# Reworking a nanobody against a DUF6881 domain, a few residues at a time

The target is a DUF6881 domain-containing protein from the bacterium Undibacterium. The binder covers a face made of strands and long loops. At its middle is a greasy patch that includes Trp21, Ile32, Trp73 and Phe85. Around it lies a rim rich in acid, with Glu27, Glu47, Glu65 and Glu70, and Met67 sits among those charges.

The target sequence: MKSKFVDQKLVRNMRYFQVDWLQENDEYPITIFAEIDDEGWEIRKIEVFRDRHKGFAENFEDEGETMLGEKPWPEIEVIVSDDQFKARELSSAEFESEWLKRFENS

The binder is a nanobody, which meets its target through three loops, CDR1, CDR2 and CDR3. Residues are numbered straight along the chain, not by an antibody scheme.

The starting nanobody: QVQLQESGGGLVQAGSSLRLACAATGSYPRRADFGWYRQAPGKQRGMVAIIYIGGSTDYADSVKGRFTISRDNAKNTVYLQMNSLKPEDTATYYCHAEYGTLGTVLGFGDEYWGQGTQVTVSS

Structure prediction before any mutation:
Amino acid sequence: MKSKFVDQKLVRNMRYFQVDWLQENDEYPITIFAEIDDEGWEIRKIEVFRDRHKGFAENFEDEGETMLGEKPWPEIEVIVSDDQFKARELSSAEFESEWLKRFENS
Amino acid sequence: QVQLQESGGGLVQAGSSLRLACAATGSYPRRADFGWYRQAPGKQRGMVAIIYIGGSTDYADSVKGRFTISRDNAKNTVYLQMNSLKPEDTATYYCHAEYGTLGTVLGFGDEYWGQGTQVTVSS
């Protein structure tokens, strides 16, 4: 009997992060909420700015203020090795709560 | 996908001016740093000018006071005004963009390069 092949691209282990960026330039976000796949690619992203407006993206074709990256994230440990960043892993429910609020100014 | 296309290069006499343009097509990364780089034959590609998302600029020492970078987000275009051109400015000029909030800081930002436009300055 042939082994049943499961296409790994159809089964993903998503991880979710809140990254706080400790910096003084108002042109960059202060918080990033990200949904990341098991290869490190951004799937959905919310950027929160100091004036509380938000940018968000869920498609590579999005032309707004915020866009999905075209390179994968490094491991989260690399990101937080820079003292400018603090990160926390979120549950999917925590991320979805932030995603539902993406149109609101915080 | 961001695609960059340069224009405005050519052959000019020393002391002349040229204005290079870099049009972004596809997605325009409004929150990107844009720059101009140049490479002469046998040399490494070097930075000429950068315009950061907030509007601040940096220039190579060799072009300070002669070149001005600017951007027009309404036209999705970045410009390099080159005045008082010298033979040593002869090079292929490339438009560059870098996008990615974390990536920009941590070195994994998305980079986009144009095909280049030739500038030749005769004495």
């Amino acid at each position: 009997m042939k082994s049943k092949f499961v296409d790994q691209k159809l089964v993903r282990n998503m991880r979710y992060f809140q990254v706080d960026w400790l910096q003084e330039n108002d042109e960059y976000p202060i918080t990033i909420f990200a949904e990341i796949d098991d290869e490190g690619w951004e799937i959905r992203k919310i950027e929160v700015f100091r004036d509380r407006h938000k940018g968000f993206a869920e498609n590579f074709e999005d032309e707004g203020e915020t866009m999905l990256g075209e390179k994968p994230w490094p491991e989260i440990e690399v990101i937080v090795s820079d003292d400018q960043f603090k990160a926390r892993e979120l549950s999917s429910a925590e991320f979805e709560s932030e995603w539902l609020k993406r149109f609101e100014n915080s | 996908q961001v695609q960059l296309q340069e224009s405005g290069g050519g052959l000019v006499q020393a002391g002349s001016s040229l204005r290079l343009a870099c049009a972004a097509t596809g997605s325009y990364p409004r929150r990107a740093d844009f720059g101009w780089y140049r490479q002469a034959p046998g040399k490494q590609r070097g930075m000429v000018a950068i315009i950061y998302i907030g509007g601040s600029t940096d220039y190579a020492d060799s072009v300070k006071g002669r070149f001005t970078i600017s951007r027009d987000n309404a036209k999705n275009t970045v410009y390099l005004q080159m005045n008082s051109l010298k033979p040593e400015d002869t090079a292929t000029y490339y438009c560059h963009a870098e996008y990615g909030t974390l990536g920009t800081v941590l070195g994994f930002g998305d980079e986009y390069w144009g095909q280049g436009t030739q500038v030749t300055v005769s004495s």

In the starting model, CDR3 does most of the work. Leu102, Val105 and Leu106 cover the greasy patch, while Arg31 in CDR1 pairs with the target's Glu65. Every structure here is a model, and every verdict on binding comes from a computed interface score, not from an experiment.

## 1. A32F/I53P/L102I

What happens when CDR1 gains an aromatic ring, CDR2 a proline, and CDR3 trades leucine for isoleucine? The variant is predicted to stabilize the complex, and it becomes the new parent. Ala32 had no steady contact, whereas Phe32 rests on the target's Met67. Ile102 keeps Leu102's contacts with Ile32, Trp73 and Phe85 and adds Trp21. Pro53 gives up Tyr28 and only grazes Glu27. The added hydrophobic contact probably helps, but the three substitutions arrive together and can't be ranked.

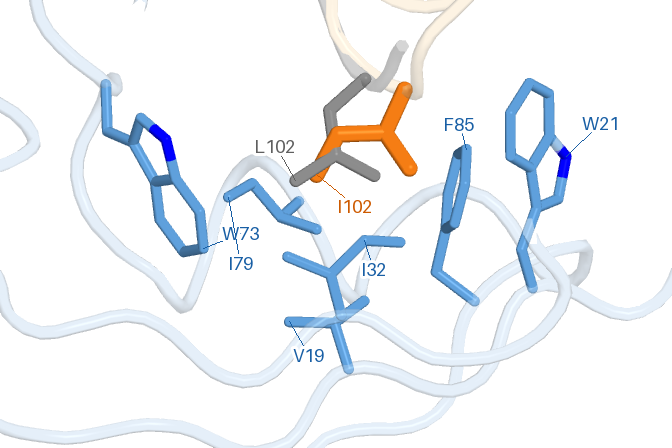
L102I with the target's Val19, Trp21, Ile32, Trp73, Ile79 and Phe85; the old side chain is gray, the new one orange and the target blue. Only one of the repeated predictions is pictured each time, with dashes for its possible hydrogen bonds; the discussion ignores those that don't recur across predictions.

## 2. Y99H/G109E

Can CDR3 take a histidine for Tyr99 and a glutamate for Gly109? This variant is much less likely to bind, by the model, so the parent stays. In the parent, Tyr99 hydrogen-bonds to Glu47 and to the backbone of Met67, and also lies against Met67. Gly109 uses its own backbone to hydrogen-bond to Lys71. The model finds no trustworthy placement for the variant, so there are no new contacts to read and the cause stays open.

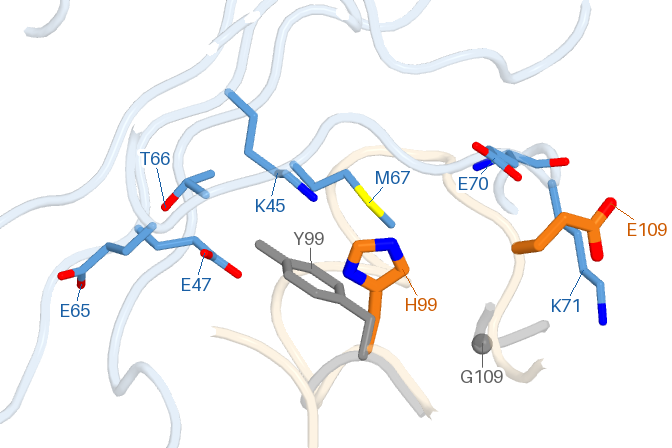
Y99H and G109E, with the variant laid onto the earlier pose, near the target's Lys45, Glu47, Glu65, Thr66, Met67, Glu70 and Lys71.

## 3. Y28S/G100V

What if CDR1 loses a tyrosine while CDR3 gains a valine in place of glycine? The model predicts stronger binding, and both substitutions carry forward. The binder's Tyr28 had leaned on Glu65; Ser28 merely brushes Gly64. Gly100 had only slight contact with the target's Tyr28 and Pro29, while Val100 sits firmly against that Tyr28. A likely reason is the hydrophobic side chain that glycine lacked, though the pair was not separated.

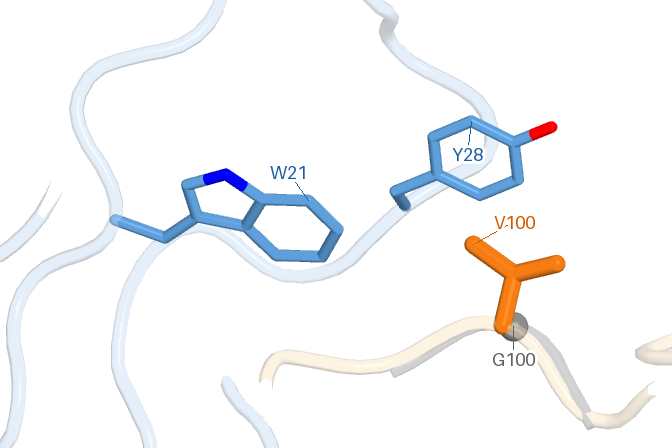
G100V beside the target's Trp21 and Tyr28.

## 4. G54D/T104S

Does it matter if Gly54 in CDR2 becomes aspartate and Thr104 in CDR3 becomes serine? Hardly: predicted binding is about the same, and the parent is kept. Gly54's backbone hydrogen bond to Glu27 disappears, and Asp54 makes only light contact with Asn25 and Glu27. Residue 104 has no steady contact either way. An acid near Glu27 might be expected to cost something, so the contacts don't explain the even result.

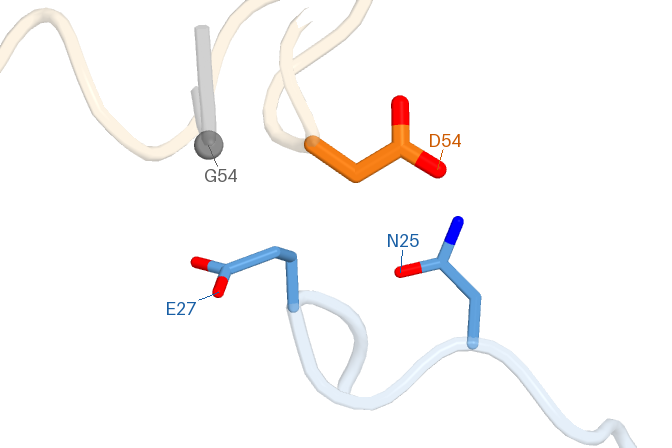
G54D near the target's Asn25 and Glu27.

## 5. S27Y/P53K/G54R

Would two positive charges in CDR2, plus a tyrosine in CDR1, suit the acidic rim? The variant is predicted to destabilize the complex badly, and the parent stands. The new residues do find partners: Tyr27 rests on Glu70, Arg54 forms a salt bridge with Asp51, and Lys53 lightly touches Glu47 and Glu65. Meanwhile Arg31 loses its salt bridge with Glu47 and its packing on Phe49, and Thr101 loses its hydrogen bond to Glu47. The new charge pairs apparently don't repay those losses.

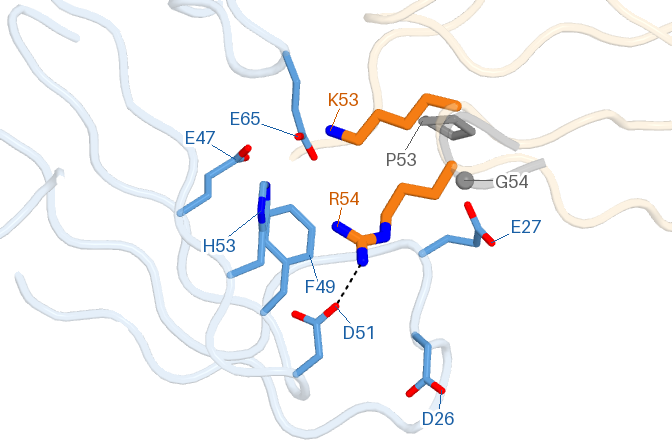
P53K and G54R, with the old binder laid onto the new pose, near the target's Asp26, Glu27, Glu47, Phe49, Asp51, His53 and Glu65.

## 6. T101V/F108M

Can two CDR3 side chains be swapped for valine and methionine? Predicted binding weakens sharply, so neither is kept. Thr101 had hydrogen-bonded to Glu47, but Val101 only skims Trp21 and Lys45. Phe108 had covered Trp73 and Pro74, and Met108 keeps only Pro74. Leu106 also loses Asp82 and Phe85. Valine's side chain cannot hydrogen-bond, which may be part of the cost, but the methionine's share is unknown.

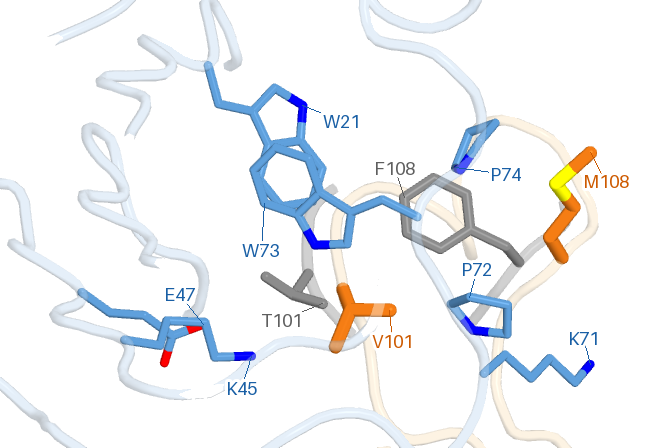
T101V and F108M near the target's Trp21, Lys45, Glu47, Lys71, Pro72, Trp73 and Pro74.

## 7. S27T/I102T

How does a threonine fare at position 102, with another at 27? The variant is less likely to bind, by the model, and the parent remains. Ile102 touches Val19, Trp21, Ile32, Trp73 and Phe85; Thr102 loses both tryptophans. Residue 27 makes only faint contact before and after. A polar hydroxyl probably suits this greasy patch poorly.

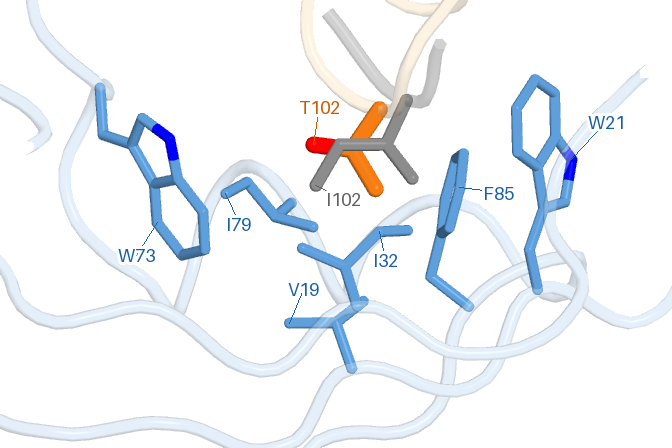
I102T among the target's Val19, Trp21, Ile32, Trp73, Ile79 and Phe85.

## 8. R31K/L106Y

Is lysine a fair stand-in for Arg31, and can Leu106 become tyrosine? Together they are predicted to destabilize the complex strongly, and the parent is unchanged. Arg31's salt bridge with Glu47 goes, along with its packing on Phe49 and Glu65. Lys31 instead hydrogen-bonds to the backbone of Asp62 and sits against Glu63 and Met67. Tyr106 gains hydrogen bonds to Ser81 and the backbone of Asp82 but leaves Ile79 and Phe85. Both sites lose parent contacts, so the damage can't be assigned to one.

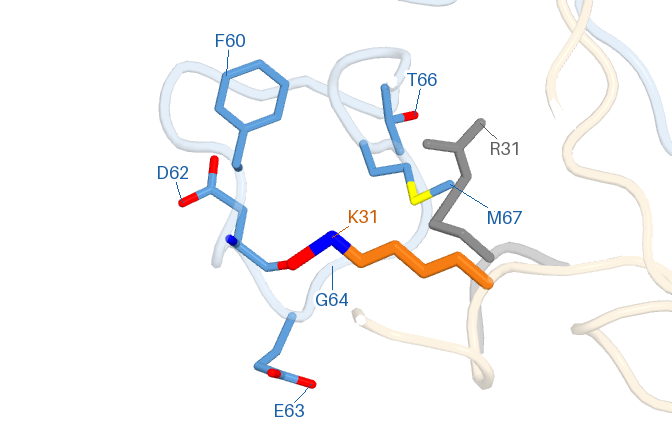
R31K, with the old binder laid onto the new pose, near the target's Phe60, Asp62, Glu63, Gly64, Thr66 and Met67.

## 9. R31K/Y99N

What if the same lysine comes with asparagine at position 99? By the model, binding is far less likely, and the parent holds. Lys31 stays near Glu65 and picks up Met67, but the salt bridge with Glu47 is absent. Asn99 barely meets Met67 and makes neither of Tyr99's hydrogen bonds. Asparagine is smaller and has no aromatic ring, a plausible part of the loss.

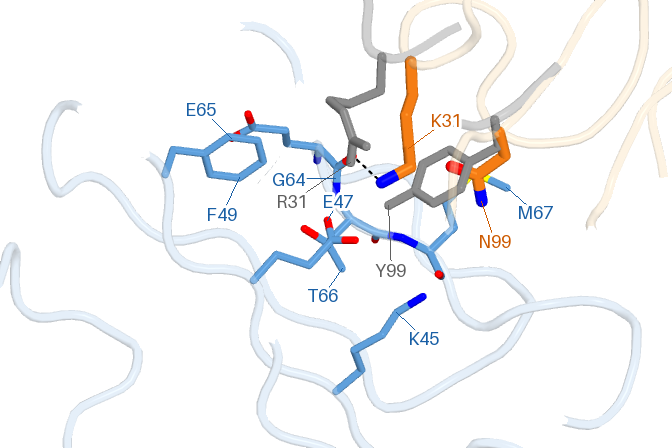
R31K and Y99N near the target's Lys45, Glu47, Phe49, Gly64, Glu65, Thr66 and Met67.

## 10. Y99V/T101D

Could valine replace Tyr99 while aspartate replaces Thr101? The model predicts much weaker binding, and the parent is retained. Val99 has only slight contact with Met67, and both of Tyr99's hydrogen bonds are gone. Asp101 forms a salt bridge with Lys45 but also lies close to Glu47, the residue Thr101 had hydrogen-bonded to. Repulsion between those two acids may offset the new pairing.

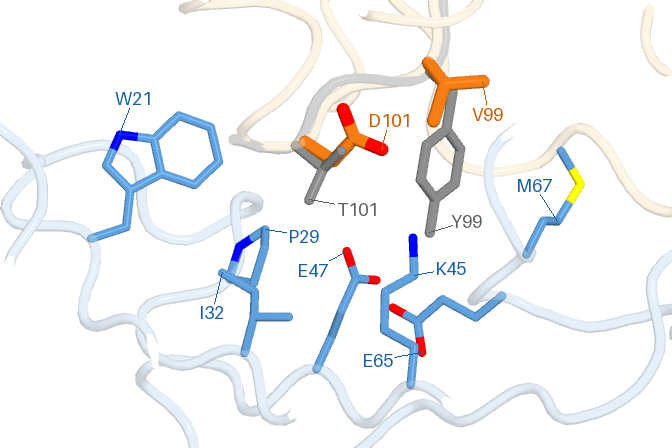
Y99V and T101D near the target's Trp21, Pro29, Ile32, Lys45, Glu47, Glu65 and Met67.

## 11. R31W/V100W

Do two tryptophans, one in CDR1 and one in CDR3, improve the fit? They are predicted to weaken binding greatly, so the parent stays. Trp31 hydrogen-bonds to the backbone of Gly64 and packs there and on Glu65, but it has no positive charge to offer Glu47. Trp100 still meets the target's Tyr28, as Val100 did. Thr101's hydrogen bond to Glu47 also vanishes. The lost charge is a likely contributor, though the bulk at position 100 could matter too.

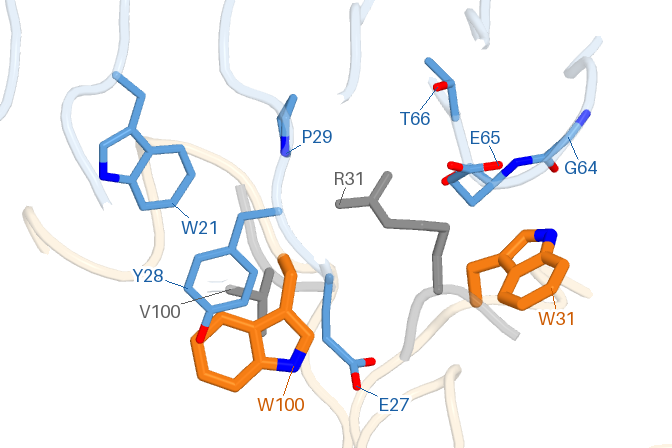
R31W and V100W near the target's Trp21, Glu27, Tyr28, Pro29, Gly64, Glu65 and Thr66.

## 12. R31K/V100L

And if lysine at 31 is paired with a modest enlargement, valine to leucine at 100? The complex is again predicted to be much less stable, and the parent is kept. Lys31 gathers several contacts, including hydrogen bonds to the backbones of Asp62 and Thr66, yet loses Glu47 and Phe49. Leu100 keeps Tyr28 and adds Trp21. Thr101 loses its hydrogen bond to Glu47, and Ile102 lets go of Trp21. Extra contacts at the changed sites evidently don't make up for what is lost, though the contacts don't say which substitution is to blame.

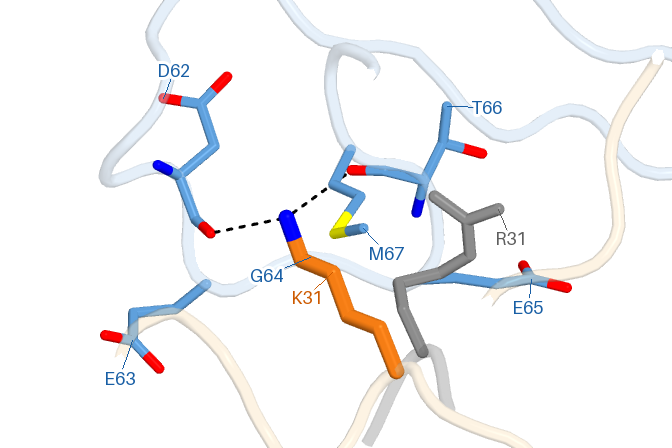
R31K, with the old binder laid onto the new pose, near the target's Asp62, Glu63, Gly64, Glu65, Thr66 and Met67.

## 13. T101S/V105P

What do a slightly smaller serine at 101 and a proline at 105 do to CDR3? The variant is far more likely to bind, by the model, and becomes the parent. Locally, little moves: Ser101 keeps the hydrogen bond to Glu47, and Pro105 keeps Trp21 and Phe85. The gains are in CDR1, where Ser28 hydrogen-bonds to the backbone of Asp62 and packs on Glu63, and Arg30 hydrogen-bonds to the backbone of Phe60. Those may account for some of the improvement, but the contacts don't show how the substitutions bring them about.

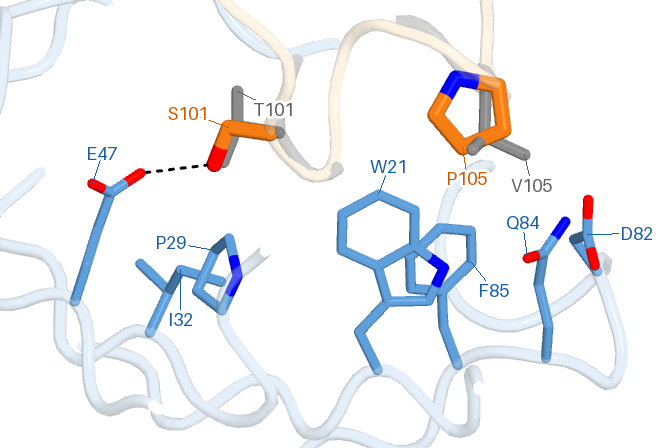
T101S and V105P near the target's Trp21, Pro29, Ile32, Glu47, Asp82, Gln84 and Phe85.

## 14. S101L/I102V

Can this stretch of CDR3 be made greasier at 101 and slimmer at 102? The pair is predicted to destabilize the complex severely, and the parent stays. Leu101 drops the hydrogen bond to Glu47 and sits on Gly69. Val102 gains Ile79 but loses Trp21 and Phe85. CDR1's hydrogen bonds to the backbones of Phe60 and Asp62 go as well. Leucine's inability to hydrogen-bond through its side chain probably hurts beside Glu47.

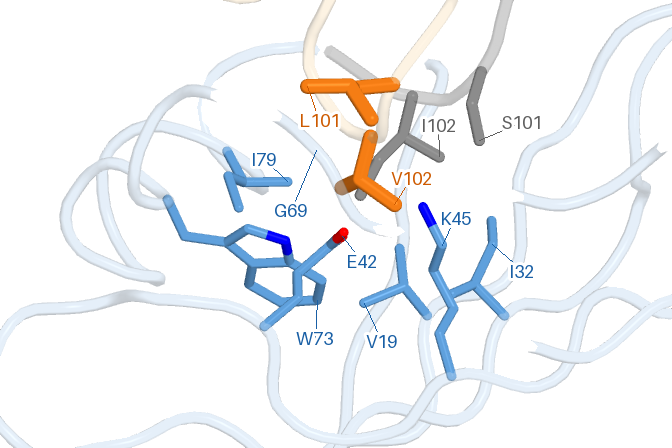
S101L and I102V near the target's Val19, Ile32, Glu42, Lys45, Gly69, Trp73 and Ile79.

## 15. S28K/S101G/I102L

How about a lysine in CDR1, a glycine at 101, and leucine back at 102? Predicted binding is weaker, and the parent is retained. Lys28 still packs on Glu63 but no longer hydrogen-bonds to the backbone of Asp62. Gly101, with no side chain to hydrogen-bond, only grazes Glu47. Leu102 keeps most of the greasy contacts, losing Val19. The missing polar contacts may explain the drop, with no single substitution isolated.

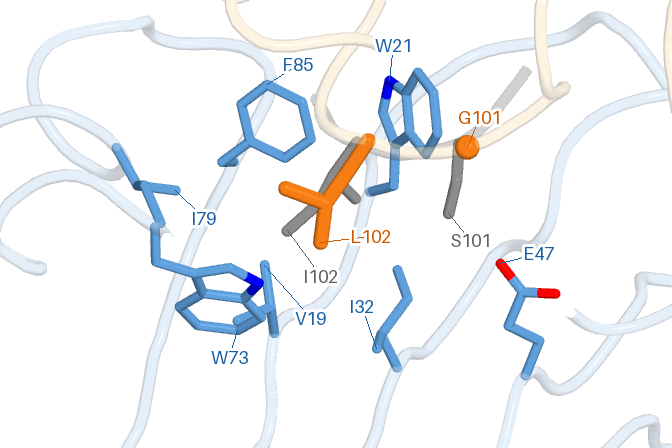
S101G and I102L near the target's Val19, Trp21, Ile32, Glu47, Trp73, Ile79 and Phe85.

## 16. V100I/L106I

Are isoleucines acceptable at 100 and 106, where the side chains are already hydrophobic? The model says binding becomes much less likely, and the parent remains. Ile100 holds the same two neighbors, Trp21 and Tyr28. Ile106 keeps Ile79 and Asp82 but loses Phe85. In CDR1, Arg30 gains a salt bridge with Glu27, while Ser28 loses its contacts with Asp62 and Glu63. For such conservative substitutions, these shifts only partly explain so large a fall.

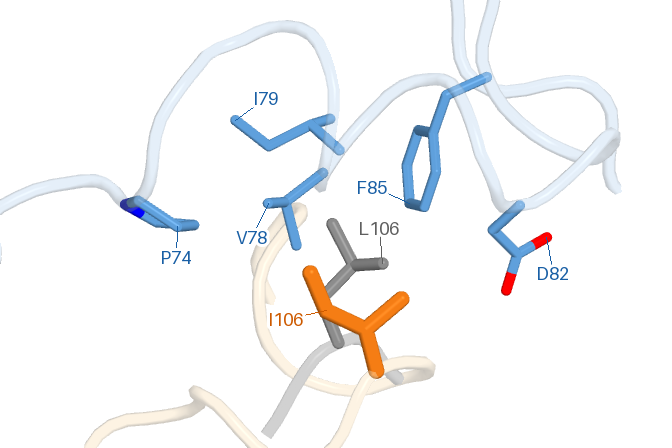
L106I near the target's Pro74, Val78, Ile79, Asp82 and Phe85.

## 17. R31N/G54L

What if Arg31 becomes a neutral asparagine and Gly54 a leucine? The variant is predicted to bind less well, so the parent stands. Arg31 had a salt bridge with Glu47 and hydrogen bonds to the backbones of Glu27 and Glu65; Asn31 merely packs on Pro29 and Phe49. Leu54 keeps its backbone hydrogen bond to Glu27 and adds packing on Asp26 and Glu27. Losing the positive charge amid these acids is the likelier cost, but that is an inference from a pair.

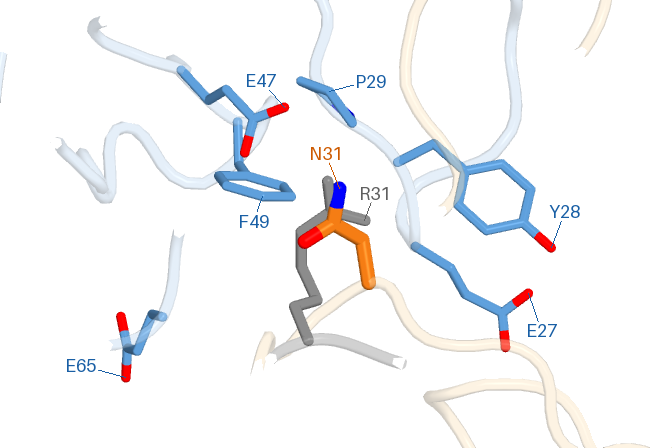
R31N near the target's Glu27, Tyr28, Pro29, Glu47, Phe49 and Glu65.

## The design that remains

The best design overall is the variant from trial 13. It differs from the start by Y28S/A32F/I53P/G100V/T101S/L102I/V105P, and its complex is predicted to be far more stable than the starting one.

The final nanobody: QVQLQESGGGLVQAGSSLRLACAATGSSPRRFDFGWYRQAPGKQRGMVAIIYPGGSTDYADSVKGRFTISRDNAKNTVYLQMNSLKPEDTATYYCHAEYVSIGTPLGFGDEYWGQGTQVTVSS

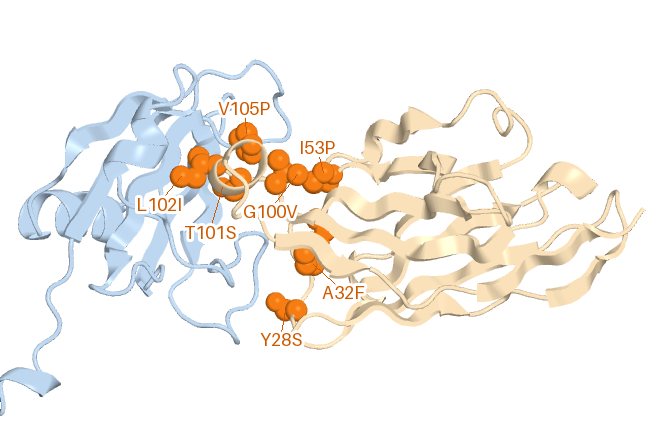
The whole final complex, with the target pale blue, the binder pale orange, and side chains that differ from the start shown as orange spheres.

## What this target wants from a binder

The predictions favor a greasy core ringed by well-placed polar and charged groups. For the core, they favor isoleucine at 102, against Val19, Trp21, Ile32, Trp73 and Phe85: threonine, valine and leucine there all came in weaker variants. Leucine at 106 reaches Ile79 and Phe85, and both tyrosine and isoleucine fared worse. Phenylalanine at 108 covers Trp73 and Pro74. Position 100 seems to want a hydrophobic side chain of valine's size, since variants with leucine, isoleucine or tryptophan all fell.

At the acidic rim, arginine at 31 looks valuable for its salt bridge with Glu47. Lysine, tryptophan and asparagine were all worse, so positive charge alone doesn't seem to be enough. Tyrosine at 99 serves both Glu47 and Met67, and none of its replacements held up. Position 101 favors a small hydroxyl side chain, serine or threonine, that can hydrogen-bond to Glu47. Serine at 28 and arginine at 30 add hydrogen bonds to the backbone of the loop around Phe60 and Asp62.

What to avoid, then, is a polar group at 102, a greasy or acidic one at 101, and trading away the contacts with Glu47 for new charges elsewhere. Nearly all of this rests on substitutions tested in groups, so each position's share remains uncertain until it is changed alone, and whether the design truly binds is a question for the bench.